# Mutating a minibinder against tRNA-specific adenosine deaminase

The target is a bacterial tRNA-specific adenosine deaminase, an enzyme that converts adenosine to inosine in tRNA. The site is a mostly helical surface formed by residues near the two ends of the sequence shown.

Target sequence: MICFSSQNHYLFMQEAIAEAKKAFTEDEIPVGALLVKNNTIILKEHNRSRQLANPLAHCEKLLIDKILTSEPGFLYDYTLYVTLEPCLMCAGMIILSKIGTVVYGAKDPKAGVVGSLYNVLNDKSFNHHPVVIGGILEQECAFLLEEFFHKKRTL

Starting binder, 92 residues: NEELERFKRKVRRLLKEGRRKLRKASKKRKLGFLFFELSAELGVFLYVVPEVSRLFKGVFKAYRNPKISAKEFKRRIFKALDKMEEIGEKLN

The predicted pose of the binder on its target:
């Protein structure tokens, strides 16, 4: 029997993919993300590293910076959806901001620290451990990244 | 049960529209992007079924394989869509 409530992760990841597609068309690394609270999308962003001339302008960072500016406080009630496994910087921001749940799409074997190089969000040395769900629309999330880097090699 | 039937109708609609667009395409990269868009939409409804995840993965693997021609890739897409339609009709 299908559990229709689990469908929400796929619906939200589809919206994160839409943000990643915007990044793709803007010649940015196609990573998209959302902040969700109470099944409502609060903010959307995508990678802007090239546009902002800032290698730290990851979509997760942009979202967390924005929400903490407008609604100060810890983010226990928020779910972060992101199309690519978080890097070390963004995982640190997730821990410090106390985001309650992280849902990601594709693994990042080269820079990901939420199951690839390390698993820092489950490391008991830190004082916050969000719920982590990976692999949501994984192949679709990976496809955009693969096509982006293929496109760069052929230009 | 009404929610389930609405679910099945959405899957049927997505497959019909996806097949229509895929039939018109001939280049492997265009087929890949069309399948990517369709799989993201279908995934909302069908990824709870493990067989569907394996079918999607197989199509993406065929896309990545340079030895697979556009014609053969298209054939594999449609074979996968036939199976997904069967799975969609059997949901309960």
């Amino acid at each position: 029997m299908i559990c229709f409530s689990s469908q929400n992760h796929y619906l939200f990841m589809q919206e994160a993919i839409a943000e990643a597609k915007k990044a793709f068309t803007e010649d940015e690394i196609p990573v998209g993300a959302l902040l969700v609270k109470n099944n409502t999308i609060i903010l959307k962003e995508h990678n802007r590293s090239r546009q902002l001339a800032n290698p730290l302008a990851h979509c997760e960072k942009l979202l967390i910076d924005k929400i903490l500016t407008s609604e100060p406080g810890f983010l226990y009630d928020y779910t972060l959806y992101v199309t690519l496994e978080p890097c070390l910087m963004c995982a640190g921001m997730i821990i410090l901001s106390k985001i309650g749940t992280v849902v990601y799409g594709a693994k990042d074997p080269k820079a990901g620290v939420v199951g690839s190089l390390y698993n820092v969000l489950n490391d008991k040395s830190f004082n916050h451990h969000p719920v982590v769900i990976g692999g949501i629309l994984e192949q679709e999330c990976a496809f955009l990244l693969e096509e982006f880097f293929h496109k760069k090699r052929t230009l | 049960n009404e929610e389930l039937e609405r679910f099945k109708r959405k899957v049927r609609r997505l497959l019909k529209e996806g097949r229509r667009k895929l039939r018109k395409a001939s280049k492997k990269r265009k087929l890949g992007f069309l399948f990517f868009e369709l799989s993201a939409e279908l995934g909302v409804f069908l990824y709870v079924v493990p067989e569907v995840s394996r079918l999607f993965k197989g199509v993406f693997k065929a896309y990545r394989n340079p030895k697979i021609s556009a014609k053969e890739f298209k054939r594999r897409i449609f074979k996968a869509l036939d199976k997904m339609e069967e799975i969609g009709e059997k949901l309960n």

All structures and effects here are computed rather than measured, and each outcome comes from comparing predicted interfaces. Every mutant is made from, and judged against, the template, meaning the best design so far. The starting binder is the first template.

## 1. Phe33→Leu/Phe45→Ile

Problem: In which direction does predicted affinity move with Phe33→Leu/Phe45→Ile?

Solution: Downward, so the template stays. In binder helix 2, Phe33 rests against target Phe143 and Glu147, whereas leucine keeps only Phe143. Ile45 gains a backbone hydrogen bond to target Gln7, which Phe45 only grazes, but binder Val44 loses its contact with that glutamine. Losing the ring at 33 may be the cost, although the mutations are not tested separately.

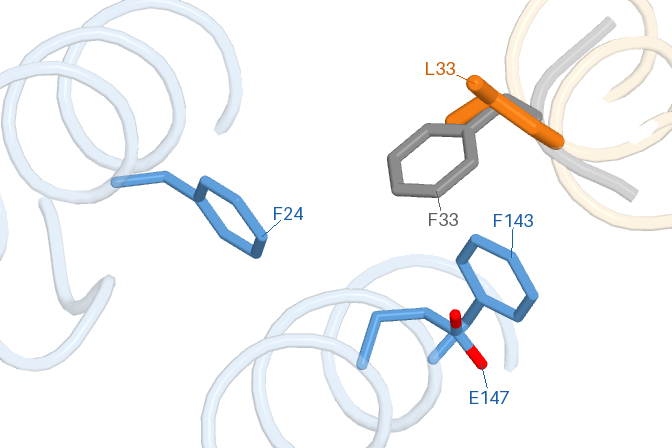
Phe33→Leu beside target Phe24, Phe143 and Glu147, with the old side chain gray, the new one orange and target residues blue. These views use one predicted model apiece and draw its polar contacts as dashes; only those that persist from model to model count as bonds in the text.

## 2. Glu3→Arg

Problem: Is Glu3→Arg bad news for predicted binding?

Solution: Yes, predicted binding suffers badly, and the template is kept. Glu3, in binder helix 1, lies against target Phe4. The arginine mutant cannot be placed reliably on the target, leaving no new contacts to inspect. Its reversed charge or greater length could be responsible.

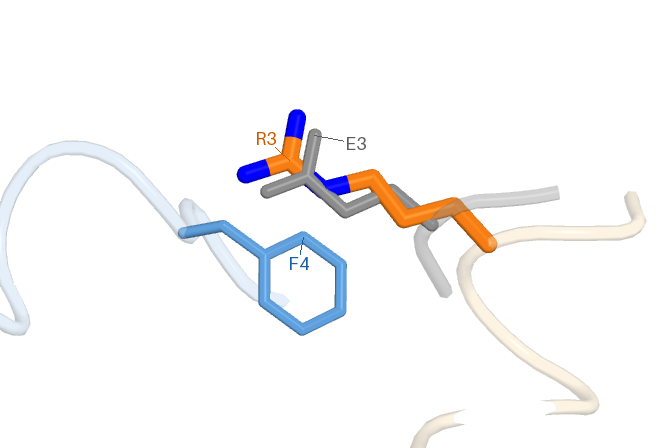
Glu3→Arg beside target Phe4.

## 3. Phe36→Ile

Problem: True or false: Phe36→Ile is predicted to weaken binding.

Solution: True, modelled binding weakens, and the mutation is dropped. From binder helix 2, Phe36 spans target Ile17, Lys21, Glu140, Phe143 and Leu144. Isoleucine reaches only Phe143 and Leu144, while binder Tyr47 trades its hydrogen bond to target Glu140 for contacts near the target's N-terminus. A shorter, branched side chain seems unable to bridge both parts of the site.

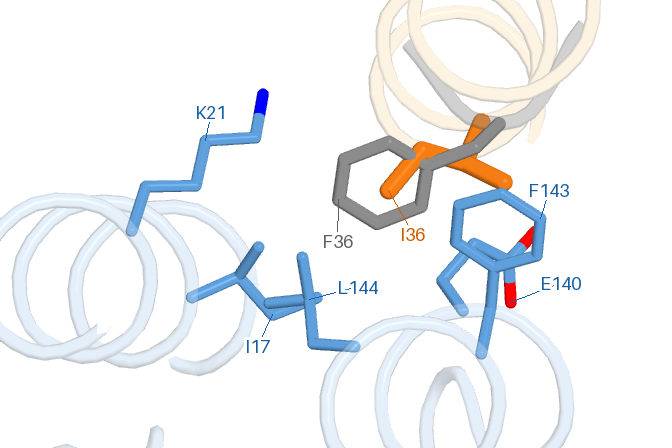
Phe36→Ile among target Ile17, Lys21, Glu140, Phe143 and Leu144.

## 4. Phe36→Glu

Problem: Does the Phe36→Glu mutant lose or gain predicted affinity relative to the template?

Solution: It is predicted to lose a great deal, so the template stands. No dependable complex emerges. Glutamate would put a negative charge where the ring meets target Ile17, Phe143 and Leu144, close to the acidic Glu140. Burying a charge there is probably costly.

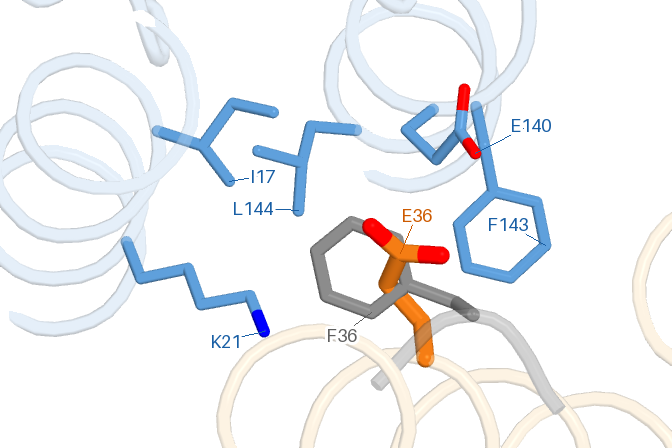
Phe36→Glu among target Ile17, Lys21, Glu140, Phe143 and Leu144.

## 5. Val44→Leu

Problem: Which better describes Val44→Leu: a stronger predicted binder than the template, or a weaker one?

Solution: A weaker one by prediction, so valine stays. Val44, in binder helix 2, nestles among target Gln7, Tyr10, Leu11 and Gln14. Leucine instead meets Phe4 and Gln7, and binder Tyr47 leaves target Leu137 and Glu140 for Ser6. Both side chains are hydrophobic, which suggests that leucine's particular shape disturbs the local fit.

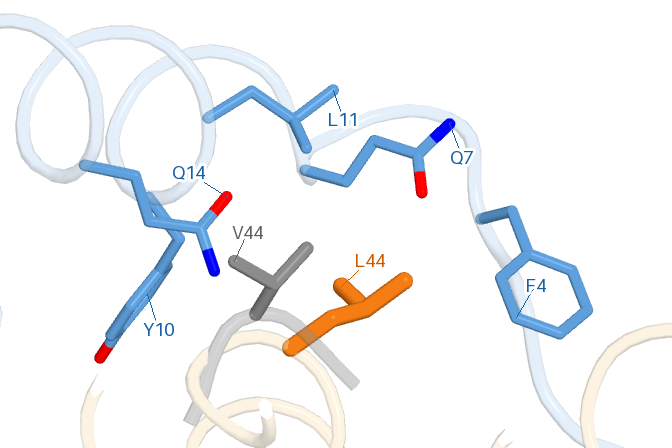
Val44→Leu with target Phe4, Gln7, Tyr10, Leu11 and Gln14.

## 6. Lys57→Val

Problem: Consider Lys57→Val. Does it raise, lower or preserve predicted binding?

Solution: It lowers predicted binding sharply and is discarded. Lys57, in binder helix 3, leans on target Gln139, while the valine mutant has no trustworthy placement. Valine is shorter, uncharged and less suited to a helix. Any of these could matter, but the original contact hardly explains so large an effect.

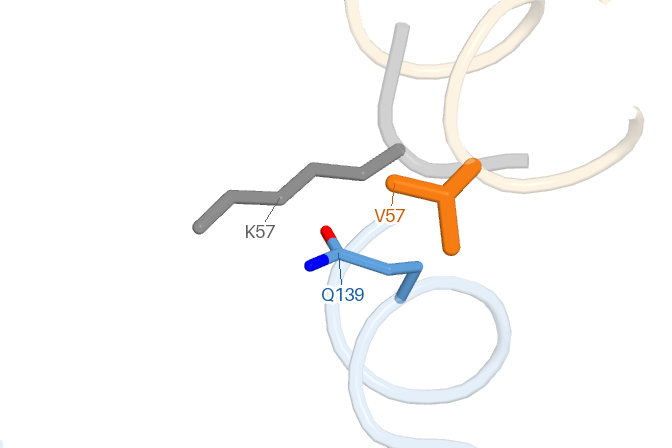
Lys57→Val beside target Gln139.

## 7. Phe60→Asn

Problem: Which way does computed affinity move with Phe60→Asn?

Solution: Steeply downward in the prediction, leaving the template unchanged. Phe60, in binder helix 3, covers target Gln139, Glu140 and Phe143. With asparagine, the arrangement of the complex becomes uncertain. A small polar amide probably cannot replace the ring's broad nonpolar surface.

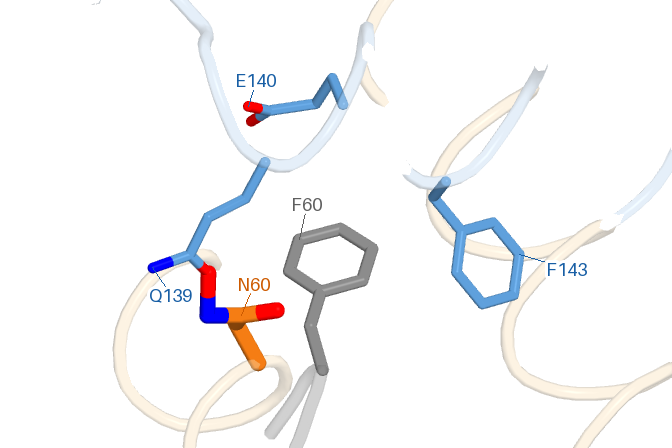
Phe60→Asn with target Gln139, Glu140 and Phe143.

## 8. Ala40→Val

Problem: Does Ala40→Val spell trouble for predicted binding?

Solution: No, predicted binding rises greatly, and this mutant becomes the template. Ala40, in binder helix 2, only brushes target Gln14, Leu137 and Glu140. Valine sits against Gln14, Ile17 and Glu140 and adds a backbone hydrogen bond to Gln14. Its extra methyl groups appear to fill space that alanine leaves empty.

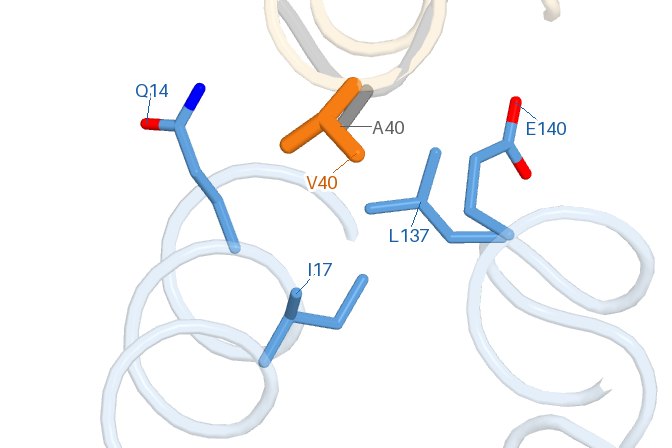
Ala40→Val among target Gln14, Ile17, Leu137 and Glu140.

## 9. Phe36→Tyr/Glu37→Gln

Problem: True or false: Phe36→Tyr/Glu37→Gln gives a weaker predicted binder.

Solution: True, it is modelled as far weaker, and neither mutation is kept. Tyrosine retains target Lys21, Glu140 and Phe143 but loses the hydrophobic Ile17 and Leu144. Next to it in binder helix 2, neutral glutamine gives up Glu37's salt bridge to target Lys21. A poorly accommodated hydroxyl, the missing charge pair, or both could account for the drop.

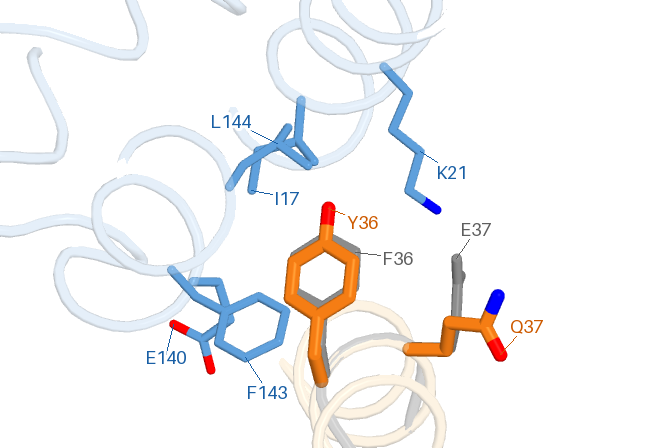
Phe36→Tyr/Glu37→Gln with target Ile17, Lys21, Glu140, Phe143 and Leu144.

## 10. Arg29→His/Phe33→Val

Problem: Can you tell whether Arg29→His/Phe33→Val loses or gains predicted affinity?

Solution: It loses predicted affinity, so the template holds. In binder helix 2, Arg29's salt bridge to target Glu147 becomes a hydrogen bond from histidine. Val33 scarcely reaches target Phe143 and no longer meets Glu147. Binder Phe36 also loses target Ile17, and binder Val40 its hydrogen bond to Gln14. As in mutant 1, a smaller residue at 33 accompanies a decline, but the accompanying mutation may share the blame.

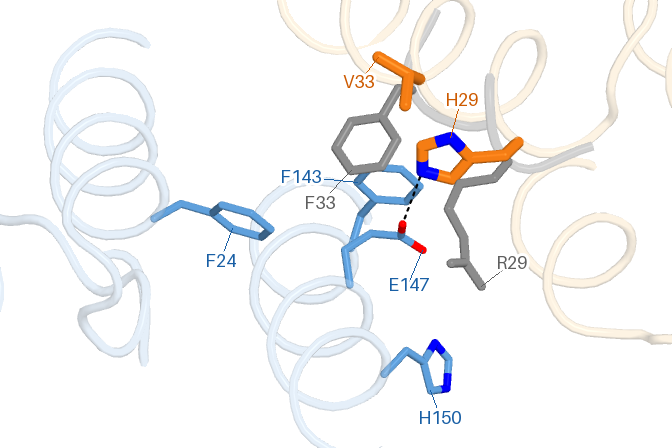
Arg29→His/Phe33→Val with target Phe24, Phe143, Glu147 and His150.

## 11. Gly32→Ala

Problem: Is Gly32→Ala better described as a stronger or a weaker predicted binder than the template?

Solution: Neither; predicted binding is about equal, and glycine stays. Gly32, in binder helix 2, skims target Phe143, and alanine's methyl group makes fuller contact. Elsewhere, binder Asn92 gains a backbone hydrogen bond with target Ile2, while binder Arg64 loses packing against target Glu146. These small changes may offset each other.

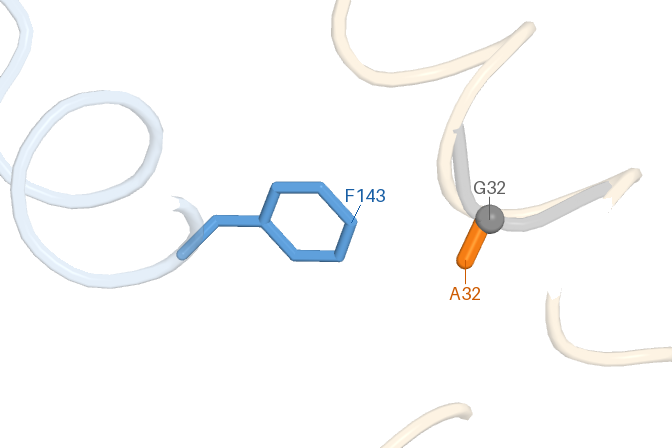
Gly32→Ala beside target Phe143.

## 12. Gly32→Tyr

Problem: Consider Gly32→Tyr. Is it expected to raise, lower or preserve binding?

Solution: It lowers expected binding greatly and is not adopted. Glycine already lies just within reach of target Phe143, and with tyrosine no convincing complex is obtained. Since alanine is tolerated, the likely reading is that this gap admits a methyl group but not a ring.

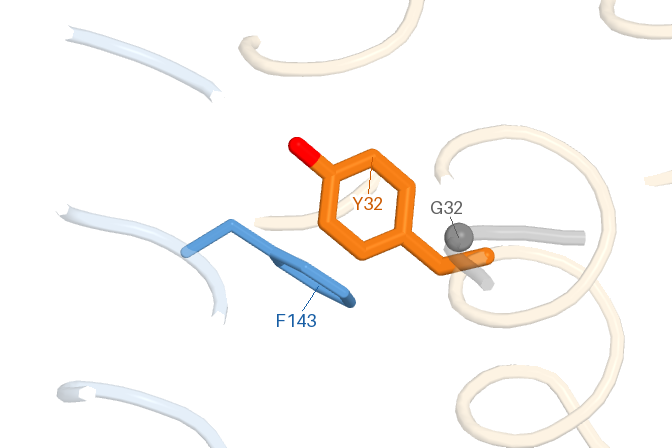
Gly32→Tyr beside target Phe143.

## 13. Val44→Phe

Problem: In which direction does modelled affinity move with Val44→Phe?

Solution: Modelled affinity stays roughly put, and so does the template. Here binder Val44 touches target Tyr10, Leu11 and Gln14. Phenylalanine keeps Tyr10 and exchanges the others for Ile2, Phe4 and Gln7, perhaps an even trade. Size alone is therefore unlikely to explain mutant 5, although leucine is tested on an earlier template.

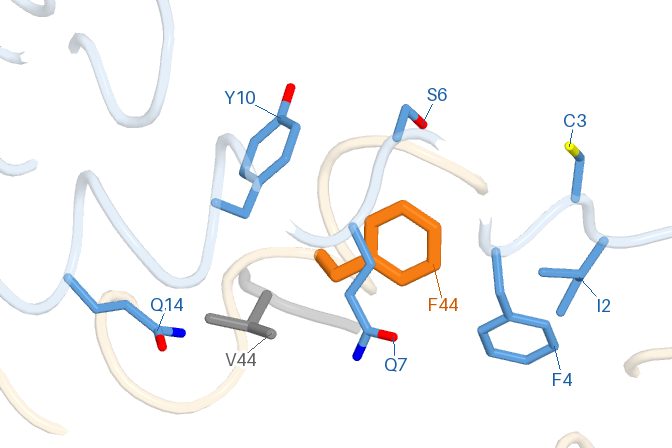
Val44→Phe with target Ile2, Cys3, Phe4, Ser6, Gln7, Tyr10 and Gln14.

## 14. Leu91→Ile

Problem: Is Leu91→Ile bad news for computed binding?

Solution: No, the prediction is about neutral, and leucine is retained. In this template Leu91, in the binder's C-terminal loop, has no lasting contact with the target. Isoleucine reaches target Ile2, but binder Val40 loses its backbone hydrogen bond to target Gln14. The exchange seems to bring little net benefit.

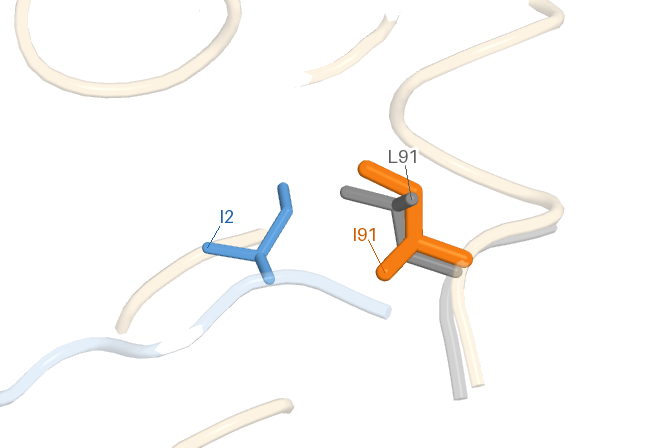
Leu91→Ile beside target Ile2.

## 15. Leu46→Gln/Tyr47→Ala

Problem: True or false: Leu46→Gln/Tyr47→Ala weakens predicted binding.

Solution: False, predicted binding strengthens, and both mutations join Val40 in the template. In binder helix 2, Tyr47 lies against target Tyr10, Leu137 and Glu140 and hydrogen bonds to Glu140. Alanine keeps only Tyr10. However, Gln46 now hydrogen bonds to Glu140, where Leu46 makes no consistent contact. Glutamine may take over the tyrosine's polar role with less crowding, though neither mutation can be credited alone.

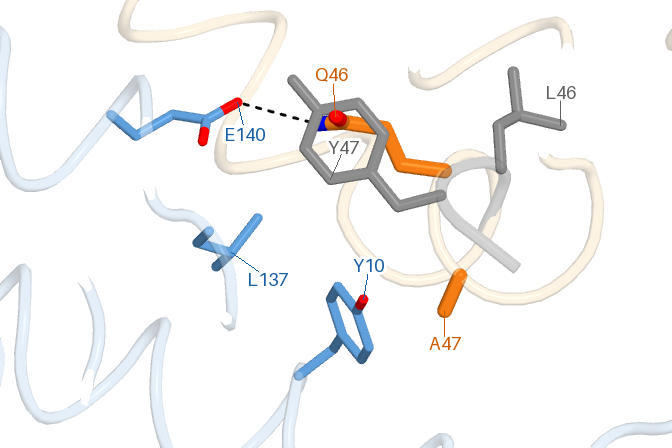
Leu46→Gln/Tyr47→Ala with target Tyr10, Leu137 and Glu140.

## 16. Phe56→Val

Problem: Relative to the template, does Phe56→Val lose or gain predicted affinity?

Solution: It gains predicted affinity and is carried into the template. Phe56, in binder helix 3, has no persistent contact with the target, and valine only grazes target Glu140. The contacts do not explain the gain. Possibly the smaller side chain lets the binder's helices settle differently.

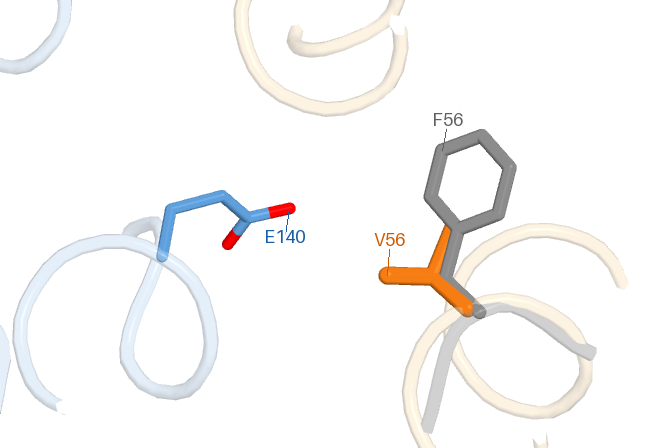
Phe56→Val near target Glu140.

## 17. Phe7→Ile/Ser39→His

Problem: Which better describes Phe7→Ile/Ser39→His: stronger or weaker predicted binding than the template?

Solution: Much weaker predicted binding, so both mutations are dropped. Phe7, in binder helix 1, presses against target Ile2 and Phe4, whereas isoleucine merely brushes Gln7. Ser39, in binder helix 2, hydrogen bonds to target Glu140, whereas the bulkier histidine only skims Leu137 and Glu140. The backbone hydrogen bond between binder Asn92 and target Ile2 also disappears. Separate patches suffer together, and either could dominate.

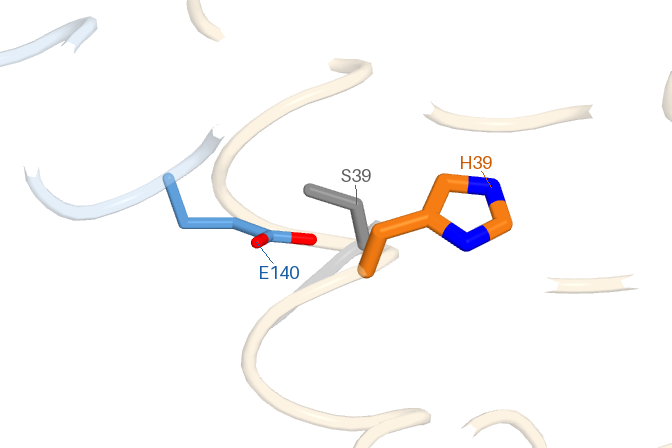
Ser39→His beside target Glu140.

## 18. Glu3→Thr

Problem: Consider Glu3→Thr. Does it raise, lower or preserve modelled binding?

Solution: It roughly preserves modelled binding, and the template is unchanged. Threonine rests against target Phe4, as glutamate does. A negative charge thus seems dispensable at binder position 3, and mutant 2 more likely reflects arginine's positive charge or length, allowing for the different template.

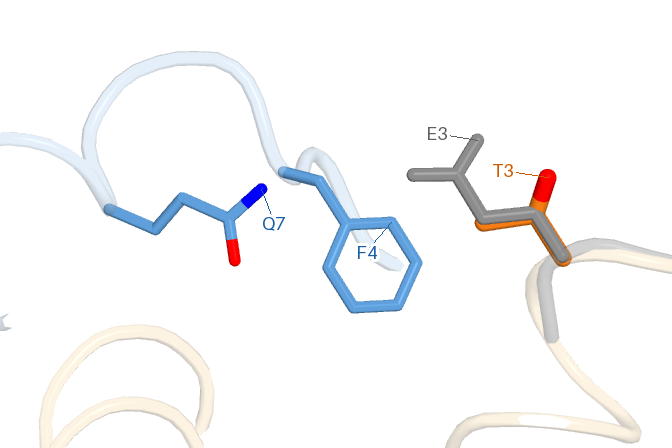
Glu3→Thr with target Phe4 and Gln7.

## The resulting design

The best design overall is mutant 16, which carries Ala40→Val/Leu46→Gln/Tyr47→Ala/Phe56→Val. Its interface is confidently modelled, and its predicted binding is far better than that of the starting binder.

Final sequence: NEELERFKRKVRRLLKEGRRKLRKASKKRKLGFLFFELSVELGVFQAVVPEVSRLVKGVFKAYRNPKISAKEFKRRIFKALDKMEEIGEKLN

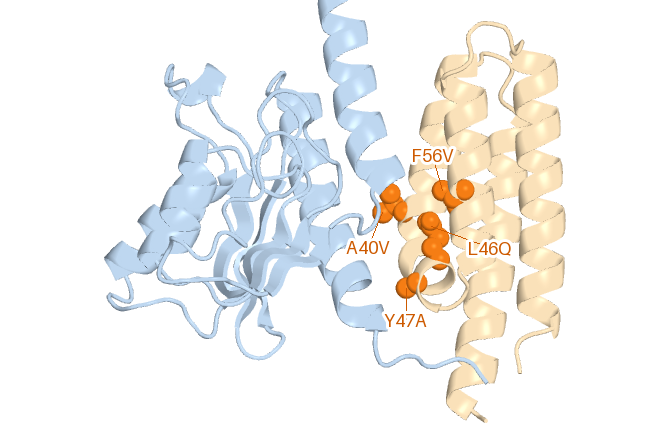
The whole final complex, with the target pale blue, the binder pale orange and the side chains that differ from the start as orange spheres.

## What this target wants from a binder

The predictions favor a hydrophobic center over target Ile17, Phe143 and Leu144. Phenylalanines at binder positions 36 and 60 have the clearest support, with less direct evidence for another at 33. Valine at 40, reaching target Gln14 and Ile17, gives the largest predicted gain.

Around that center, the favored design offers target Glu140 hydrogen bonds from binder Ser39 and Gln46, the latter paired with a small Ala47. Binder Arg29, Glu37 and Arg64 form salt bridges to target Glu147, Lys21 and Glu146, respectively, and binder Phe7 covers target Ile2 and Phe4, although none of these is tested alone. Single mutations favor lysine over valine at binder position 57 and valine over phenylalanine at 56.

In the binder, the predictions tolerate threonine at 3, alanine at 32, phenylalanine at 44 and isoleucine at 91. They argue against arginine at 3, a bulky ring at 32, leucine at 44, and smaller or polar replacements for the phenylalanines at 36 and 60.